The target was a UspA domain-containing protein from unclassified Betaproteobacteria.

Target sequence: MKEFLVAVDGSSAALRALREAVRLAKRIPGSCLHLVHVHEQPRLPGGIATHVPAEEIEAALRRDGEAILDRAEGEVQDSGVRYTREALAGPVAQTLAGHAERTGCDAIVMGRHGMTASADFLAGSVALKVLQASKLPVMLVR

Starting nanobody, numbered sequentially along the chain: QVQLVETGGGLVQPGGSLRLSCTASGFIFGLYEMTWYRQAPGKQRELVAVISSSGGITNYTDSVRGRFTISRDNTKNMVYLQMNSLKPEDTAVYYCNVNDKKSWGQGTQVTVSS

A model of the two together, with the target as the first chain:
């Protein structure tokens, strides 16, 4: 088990999950962390008369994803652990699970949120969907 | 609406080469992982190759590893499959896909005949 996808979204829970992944990877020679952020494609309510151009939407998503990945990279760049970084668009759970499988990852690492229903329900829902969508081991970090 | 158009297929002798192209529209191409699949007559569609949104990560099914190369050009919204050392077993219709599910093009036929 050497190739780990680490899901990152800018939350402190995701950063704790990444730190745990770094700690584990240091014990596994030849391991690699694949830092992945998933954008949900934006929805544009309303008519076409007052649109922000699609190119500006793409640029904003890229900047946001790069910022998230830059912060995550800060946790791993000096650790001696090999890593890659990617931002992808799509349904979050399906994209994480599919990317991990297709690129040959051995496991998925992601954060787990607390027990409060409103905020944690949405994050818990992604974790549950990843567990259902993936054939790979999923590590949920508190 | 997602549209995918595959080109570059044809008839080729064993050992030959082809380069497939896929033109994509209807989504923000540079944000998405792209794949090539193939389907031989009477068989299920199978994954051939995958490329990450940036192009930095690729993977291949074992039967084509070392012979096929996936690449992309995000400025042109294109993904490519360079196929070398072709074998009769590579005969199939080849499809690209944006990996968000059921949007398929017509595909392009590759026939490797001895």
């Amino acid at each position: 088990m050497k190739e780990f996808l680490v899901a990152v979204d800018g939350s402190s829970a995701a950063l704790r999950a990444l730190r745990e992944a770094v700690r584990l990877a240091k014990r596994i020679p030849g391991s690699c962390l694949h830092l992945v952020h998933v954008h949900e494609q934006p929805r544009l309510p309303g008519g076409i008369a007052t649109h922000v151009p699609a190119e500006e939407i793409e640029a904003a998503l890229r900047r946001d994803g790069e910022a998230i990945l830059d912060r995550a990279e800060g946790e791993v760049q000096d650790s001696g652990v090999r890593y890659t970084r990617e931002a992808l668009a799509g349904p979050v759970a399906q994209t994480l699970a599919g990317h991990a499988e297709r690129t040959g990852c051995d496991a998925i690492v992601m954060g787990r949120h607390g027990m409060t229903a409103s905020a944690d329900f949405l994050a818990g829902s992604v974790a549950l969907k990843v567990l259902q969508a993936s054939k790979l081991p999923v590590m949920l970090v508190r | 609406q997602v549209q995918l158009v595959e080109t570059g297929g044809g008839l080729v002798q064993p050992g030959g080469s082809l380069r497939l192209s896929c033109t994509a529209s209807g989504f923000i191409f540079g944000l998405y992982e792209m794949t090539w699949y193939r389907q031989a007559p009477g068989k299920q569609r199978e994954l051939v190759a995958v490329i990450s949104s940036s192009g930095g990560i690729t993977n291949y099914t074992d039967s084509v590893r070392g012979r096929f190369t996936i690449s992309r050009d995000n400025t042109k919204n294109m993904v490519y499959l360079q196929m070398n050392s072709l074998k009769p077993e590579d005969t199939a219709v080849y499809y690209c896909n944006v990996n968000d599910k059921k949007s398929w093009g017509q595909g392009t036929q590759v026939t490797v005949s001895s």

All structures and outcomes here were computed predictions, and none was measured in a lab.

The first design put phenylalanine in place of Tyr32, a CDR1 residue that rested against the target's Ala89. It was expected to be a far weaker binder than the starting nanobody, which remained the current lead. No reliable pose emerged. Phenylalanine lacks only the tyrosine hydroxyl, so that polar group may have mattered, although the contacts did not show how.

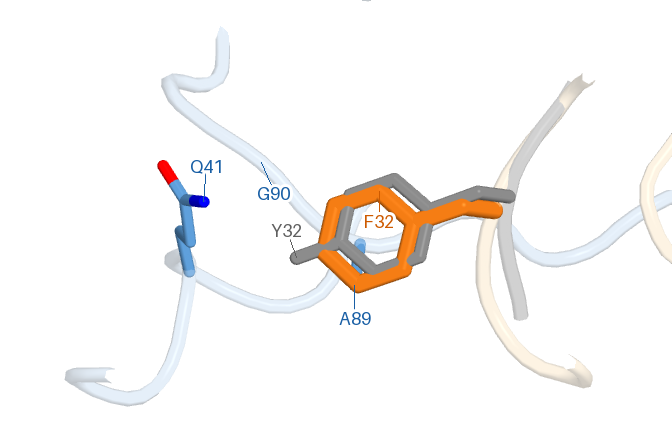
Phenylalanine (orange, the new side chain) in place of Tyr32 (gray, the old one), with target residues Gln41, Ala89 and Gly90 in blue. Each close-up shows one of several predicted models, with close polar atoms joined by dashes; the text goes by what most predictions agree on, which may be fewer bonds.

Next came tryptophan in place of Leu31 in CDR1. The leucine touched the target's Arg62 and Ala89, and its backbone hydrogen-bonded to that of Ala89. The prediction was a much weaker binder, with no trustworthy placement on the target. The bulky indole may have kept the two backbones from meeting.

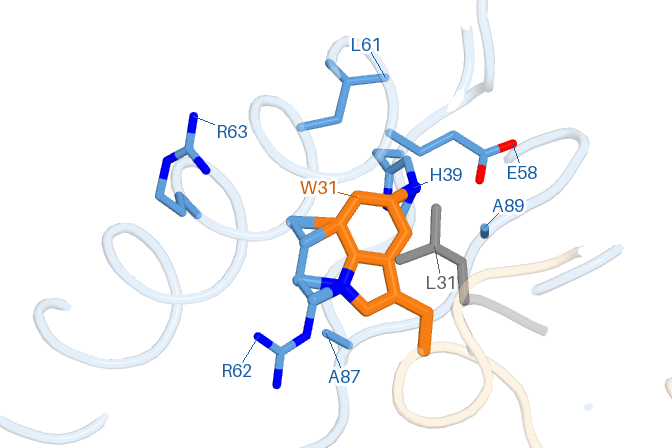
Tryptophan in place of Leu31, with target residues including Glu58, Leu61, Arg62 and Ala89.

Valine in place of Ile28 shortened a CDR1 side chain that lay against the target's Glu58. This design was expected to bind far more weakly, and the complex could not be modelled with confidence. Isoleucine's extra carbon was perhaps needed to reach the target's helix.

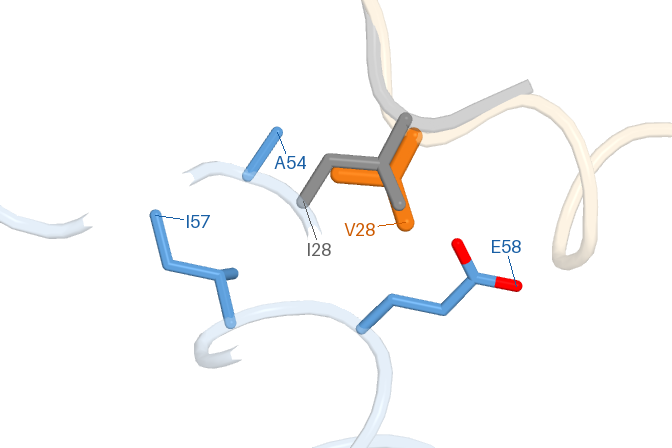
Valine in place of Ile28, beside target residues Ala54, Ile57 and Glu58.

In CDR3, serine was tried in place of Lys101, which had no lasting contact with the target. The design was expected to be a stronger binder and became the current lead. The serine made no steady contact either, but the nanobody's Ile28 now also touched the target's Ala54. Any benefit was probably indirect, perhaps a small shift in how the nanobody sat.

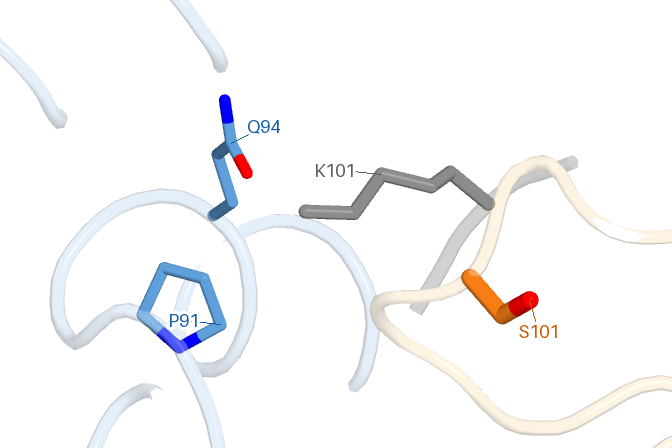
Serine in place of Lys101, with target residues Pro91 and Gln94.

With Ser101 carried forward, asparagine went in place of Ser52, a CDR2 residue that touched and hydrogen-bonded to the target's Glu86. A far weaker binder than the current lead was predicted, and its pose was uncertain. Asparagine can also donate hydrogen bonds, so its greater size was the likelier problem.

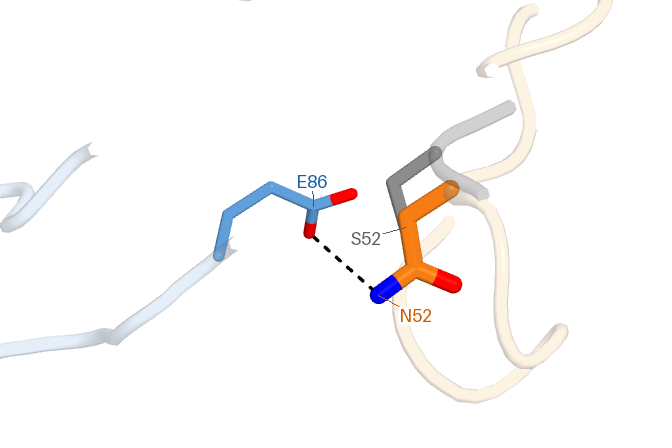
Asparagine in place of Ser52, next to the target's Glu86.

Another design had histidine in place of Tyr32, the ring lying on the target's Ala89. Binding was expected to be much weaker, and no dependable complex was found. A smaller polar ring apparently could not stand in for tyrosine.

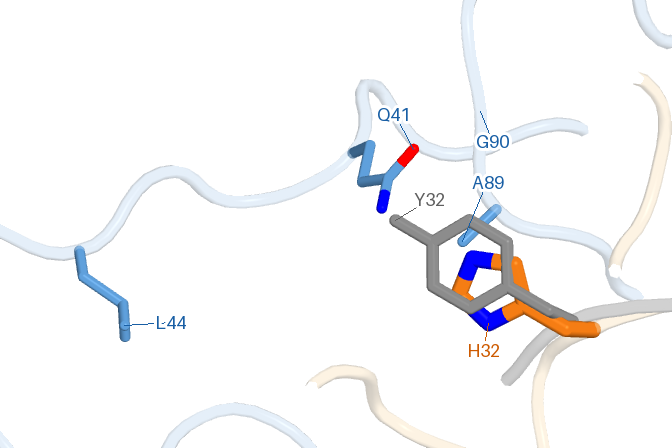
Histidine in place of Tyr32, with target residues Gln41, Leu44, Ala89 and Gly90.

Leucine in place of Asp100 removed a negative charge from a CDR3 position with no steady target contact. Expected to be a stronger binder, this design became the current lead, carrying both Leu100 and Ser101. The leucine found no lasting partner on the target, so the contacts did not explain the gain.

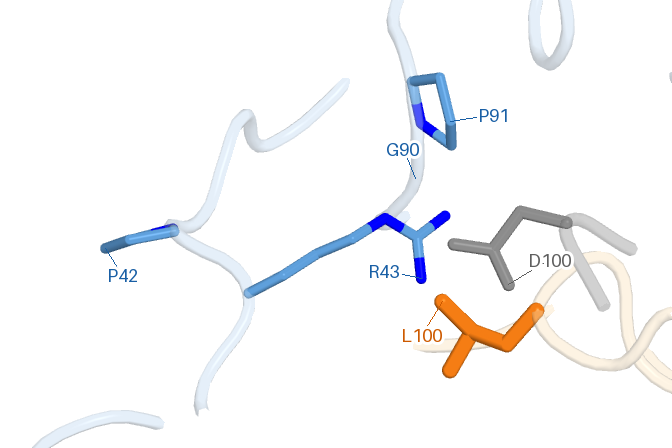
Leucine in place of Asp100, with target residues Pro42, Arg43, Gly90 and Pro91.

Serine was then put in place of Gly26, a CDR1 residue that did not consistently touch the target. The result was expected to be a far weaker binder and had no reliable pose. Glycine allows backbone angles that other residues disfavor, so the replacement may have distorted the loop carrying the nanobody's Ile28 and Leu31.

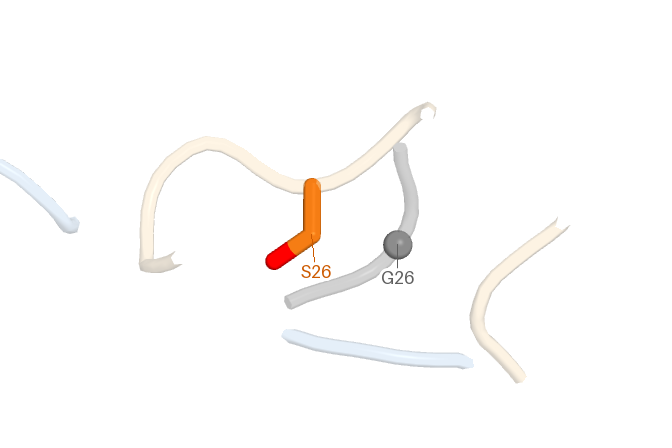
Serine in place of Gly26, overlaid on the current lead's pose, with no target residue near enough to draw.

In CDR2, valine in place of Ile57 trimmed a side chain that leaned on the target's Thr103. Predicted binding was about the same, and the current lead was kept. The valine touched the target's Thr84, Glu86 and Thr103, while the nanobody's Ser53 lost its hydrogen bonds to Glu86. These changes may have offset each other.

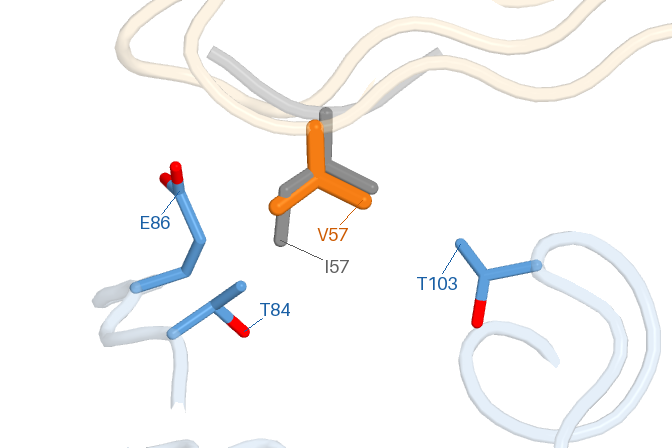
Valine in place of the nanobody's Ile57, with target residues Thr84, Glu86 and Thr103.

Tyrosine went in place of Leu31, which in the current lead nestled against the target's Glu58, Leu61 and Arg62 and kept its backbone bond to Ala89. A much weaker binder was expected, and the nanobody could not be placed confidently. As with tryptophan, a large aromatic ring probably fitted poorly in a space suited to leucine.

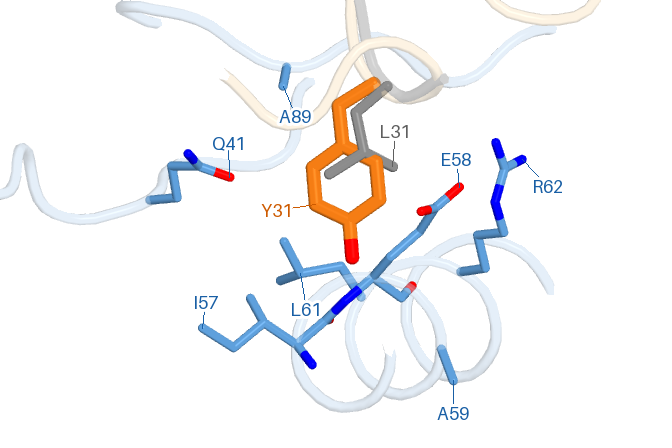
Tyrosine in place of Leu31, overlaid on the current lead's pose, with target residues including Glu58, Leu61, Arg62 and Ala89.

Threonine in place of Ile28 altered a side chain that by now touched Ala54, Ile57 and Glu58 on the target's helix. This design was expected to be a far weaker binder, with no convincing pose. Threonine is short like valine and also polar, so both results suggested a need for isoleucine's full nonpolar reach.

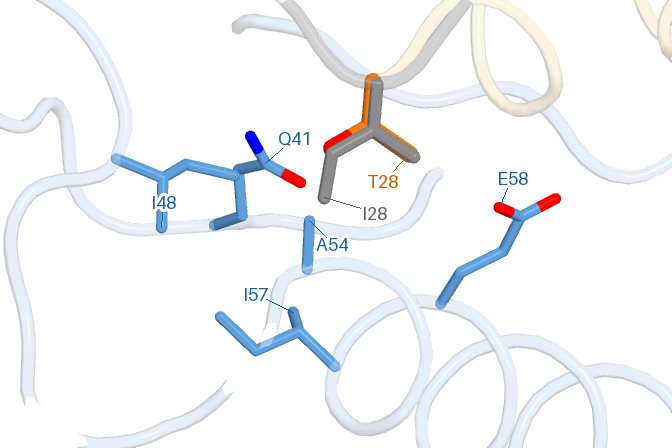
Threonine in place of Ile28, overlaid on the current lead's pose, with target residues including Ala54, Ile57 and Glu58.

Glycine in place of Ser52 removed the side chain that touched and hydrogen-bonded to the target's Glu86. The prediction was a stronger binder, and Gly52 joined Leu100 and Ser101 in the current lead. The glycine only grazed Glu86, and the nanobody's Ser54 lost its hydrogen bonds to that residue, but the nanobody's Glu33 gained contact with the target's Leu88. Given the asparagine result, room at this position seemed to matter more than a hydrogen bond.

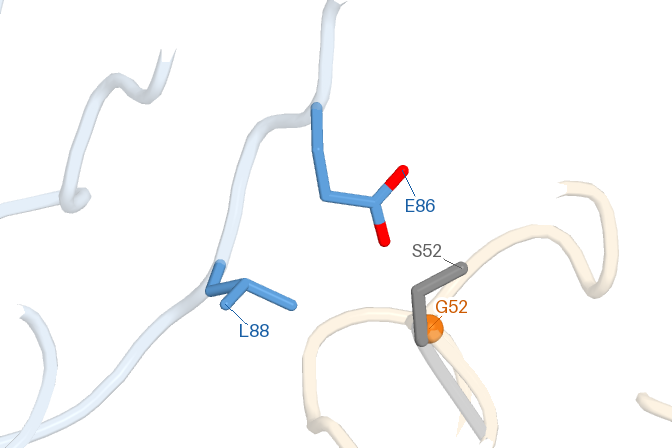
Glycine in place of Ser52, with target residues Glu86 and Leu88.

On this new background, valine was again tried in place of the nanobody's Ile57, which now rested on the target's Thr84. It was expected to be a comparable binder and was not carried forward. The valine just brushed the target's Thr84, Arg85, Glu86 and Thr103, and the nanobody's Glu33 lost its contact with the target's Leu88. That contact was therefore unlikely to explain the glycine's benefit alone.

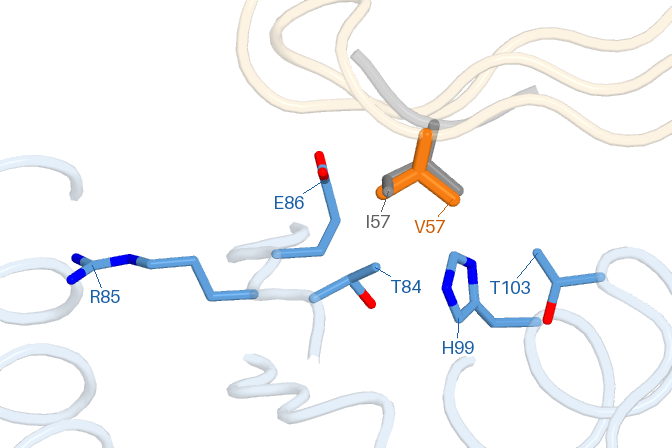
Valine in place of the nanobody's Ile57, with target residues Thr84, Arg85, Glu86, His99 and Thr103.

Aspartate in place of Leu100 restored the starting residue at a position still without a steady target contact. Binding was expected to be essentially unchanged, so the current lead kept leucine. The aspartate made no lasting contact either. Leucine's earlier advantage may have depended on the surrounding sequence, which now included Gly52.

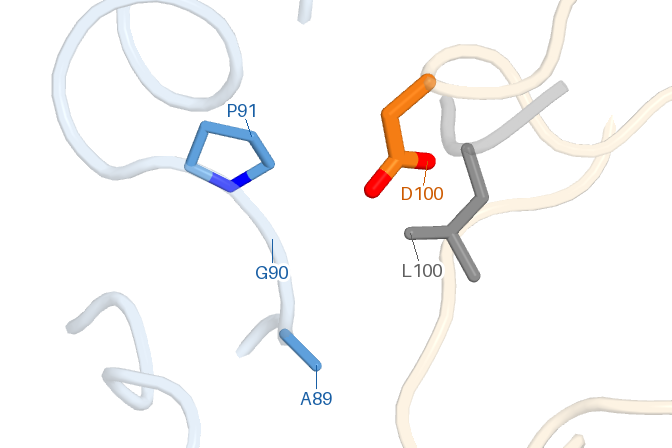
Aspartate in place of Leu100, with target residues Ala89, Gly90 and Pro91.

Tryptophan in place of the nanobody's Ile57 enlarged the side chain lying against the target's Thr84. This was expected to be a far weaker binder. The tryptophan settled on the target's Thr103, and across the interface the nanobody's Ile28 lost touch with the target's Ala54. A site that tolerated valine may have been unable to hold an indole without shifting the nanobody.

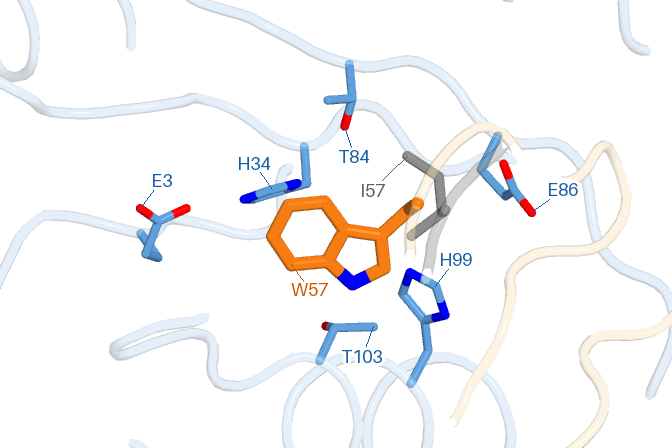
Tryptophan in place of the nanobody's Ile57, with target residues including Thr84, Glu86, His99 and Thr103.

The next replacement was serine in place of Gly56, a CDR2 residue with no consistent target contact. Neither a stronger nor a weaker binder was expected, and the current lead stood. The serine made only glancing contact with the target's Glu86, probably too little to matter.

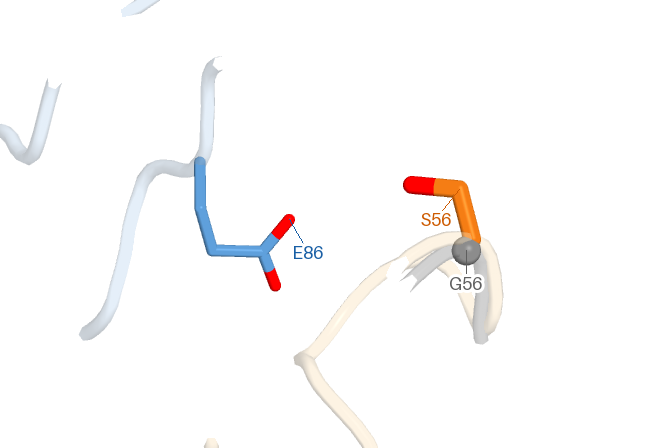
Serine in place of Gly56, near the target's Glu86.

Aspartate was put in place of Ser53, a CDR2 residue that hydrogen-bonded to the target's Glu86 and to the backbone of its Ala87. The design was expected to bind much more weakly. The aspartate formed a salt bridge with the target's Arg62 and kept the backbone bond to Glu86, but it lost serine's side-chain hydrogen bonds and brought a negative charge close to that glutamate. Repulsion and the lost bonds likely outweighed the salt bridge.

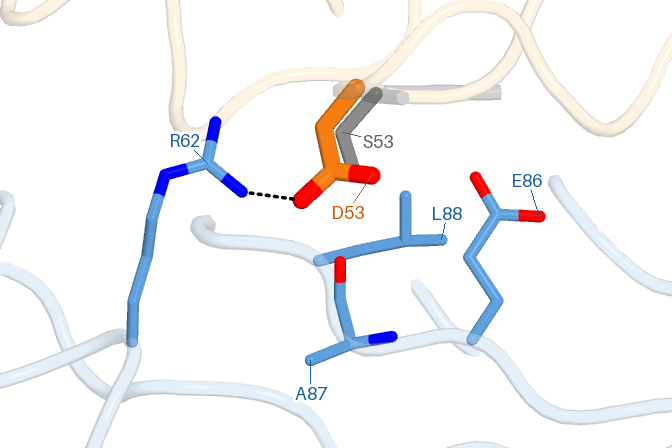
Aspartate in place of Ser53, with target residues Arg62, Glu86, Ala87 and Leu88.

Arginine in place of Tyr32 exchanged the ring on the target's Ala89 for a flexible, positively charged chain. A weaker binder was predicted, so the current lead was retained. The arginine hydrogen-bonded to the backbone of Ala89, and some packing was gained elsewhere. However, the nanobody's Ile28 lost contact with the target's Ala54 and Ile57, and the nanobody's Gly30 lost its backbone bond to the target's Arg62. CDR1 seemed to have loosened its hold on the helix.

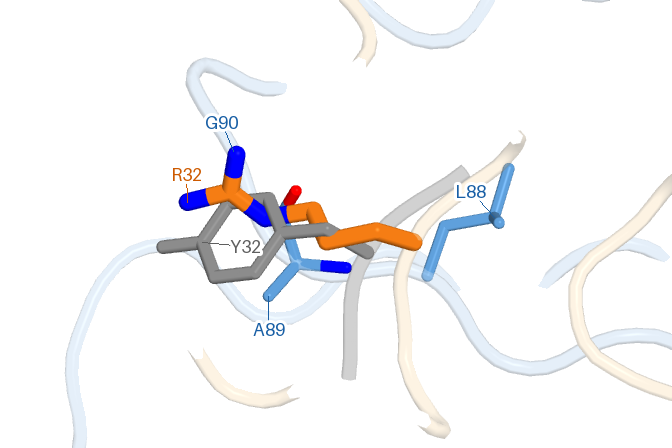
Arginine in place of Tyr32, with target residues Leu88, Ala89 and Gly90.

The best design overall carried glycine in place of Ser52, leucine in place of Asp100 and serine in place of Lys101. It was expected to be a far stronger binder than the starting nanobody, and its interface was modelled with confidence.

Final sequence: QVQLVETGGGLVQPGGSLRLSCTASGFIFGLYEMTWYRQAPGKQRELVAVIGSSGGITNYTDSVRGRFTISRDNTKNMVYLQMNSLKPEDTAVYYCNVNLSKSWGQGTQVTVSS

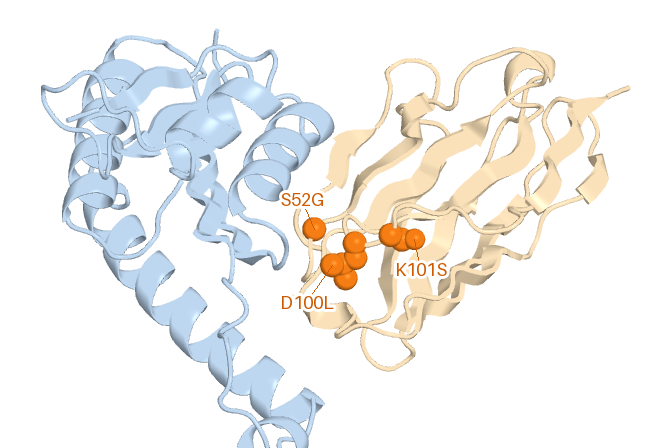
The whole final complex, with the target in pale blue, the nanobody in pale orange and the side chains that differ from the start as orange spheres.

Against this target, the predictions favored an interface carried mainly by CDR1 and CDR2. In CDR1, they preferred a full-length nonpolar Ile28 on the target's helix, an aliphatic Leu31 pairing its backbone with the target's Ala89, and Tyr32 on that same alanine. The nanobody's acidic Glu33 bonded to the target's His99 and Arg102, and the nanobody's Leu47, Val50 and Asn59 also met that arginine, though none of these was varied.

In CDR2, the predictions favored glycine at 52, an uncharged hydrogen-bonding serine at 53 facing the target's Glu86, and a modest branched side chain, isoleucine or valine, at 57. In CDR3, Ser101 was favored without steady contact, while the case for Leu100 was mixed. The changes to the nanobody that the predictions argued against were replacing Gly26 with serine, shortening Ile28, placing large rings at 31 or 57, giving up Tyr32, enlarging residue 52 and putting a negative charge at 53.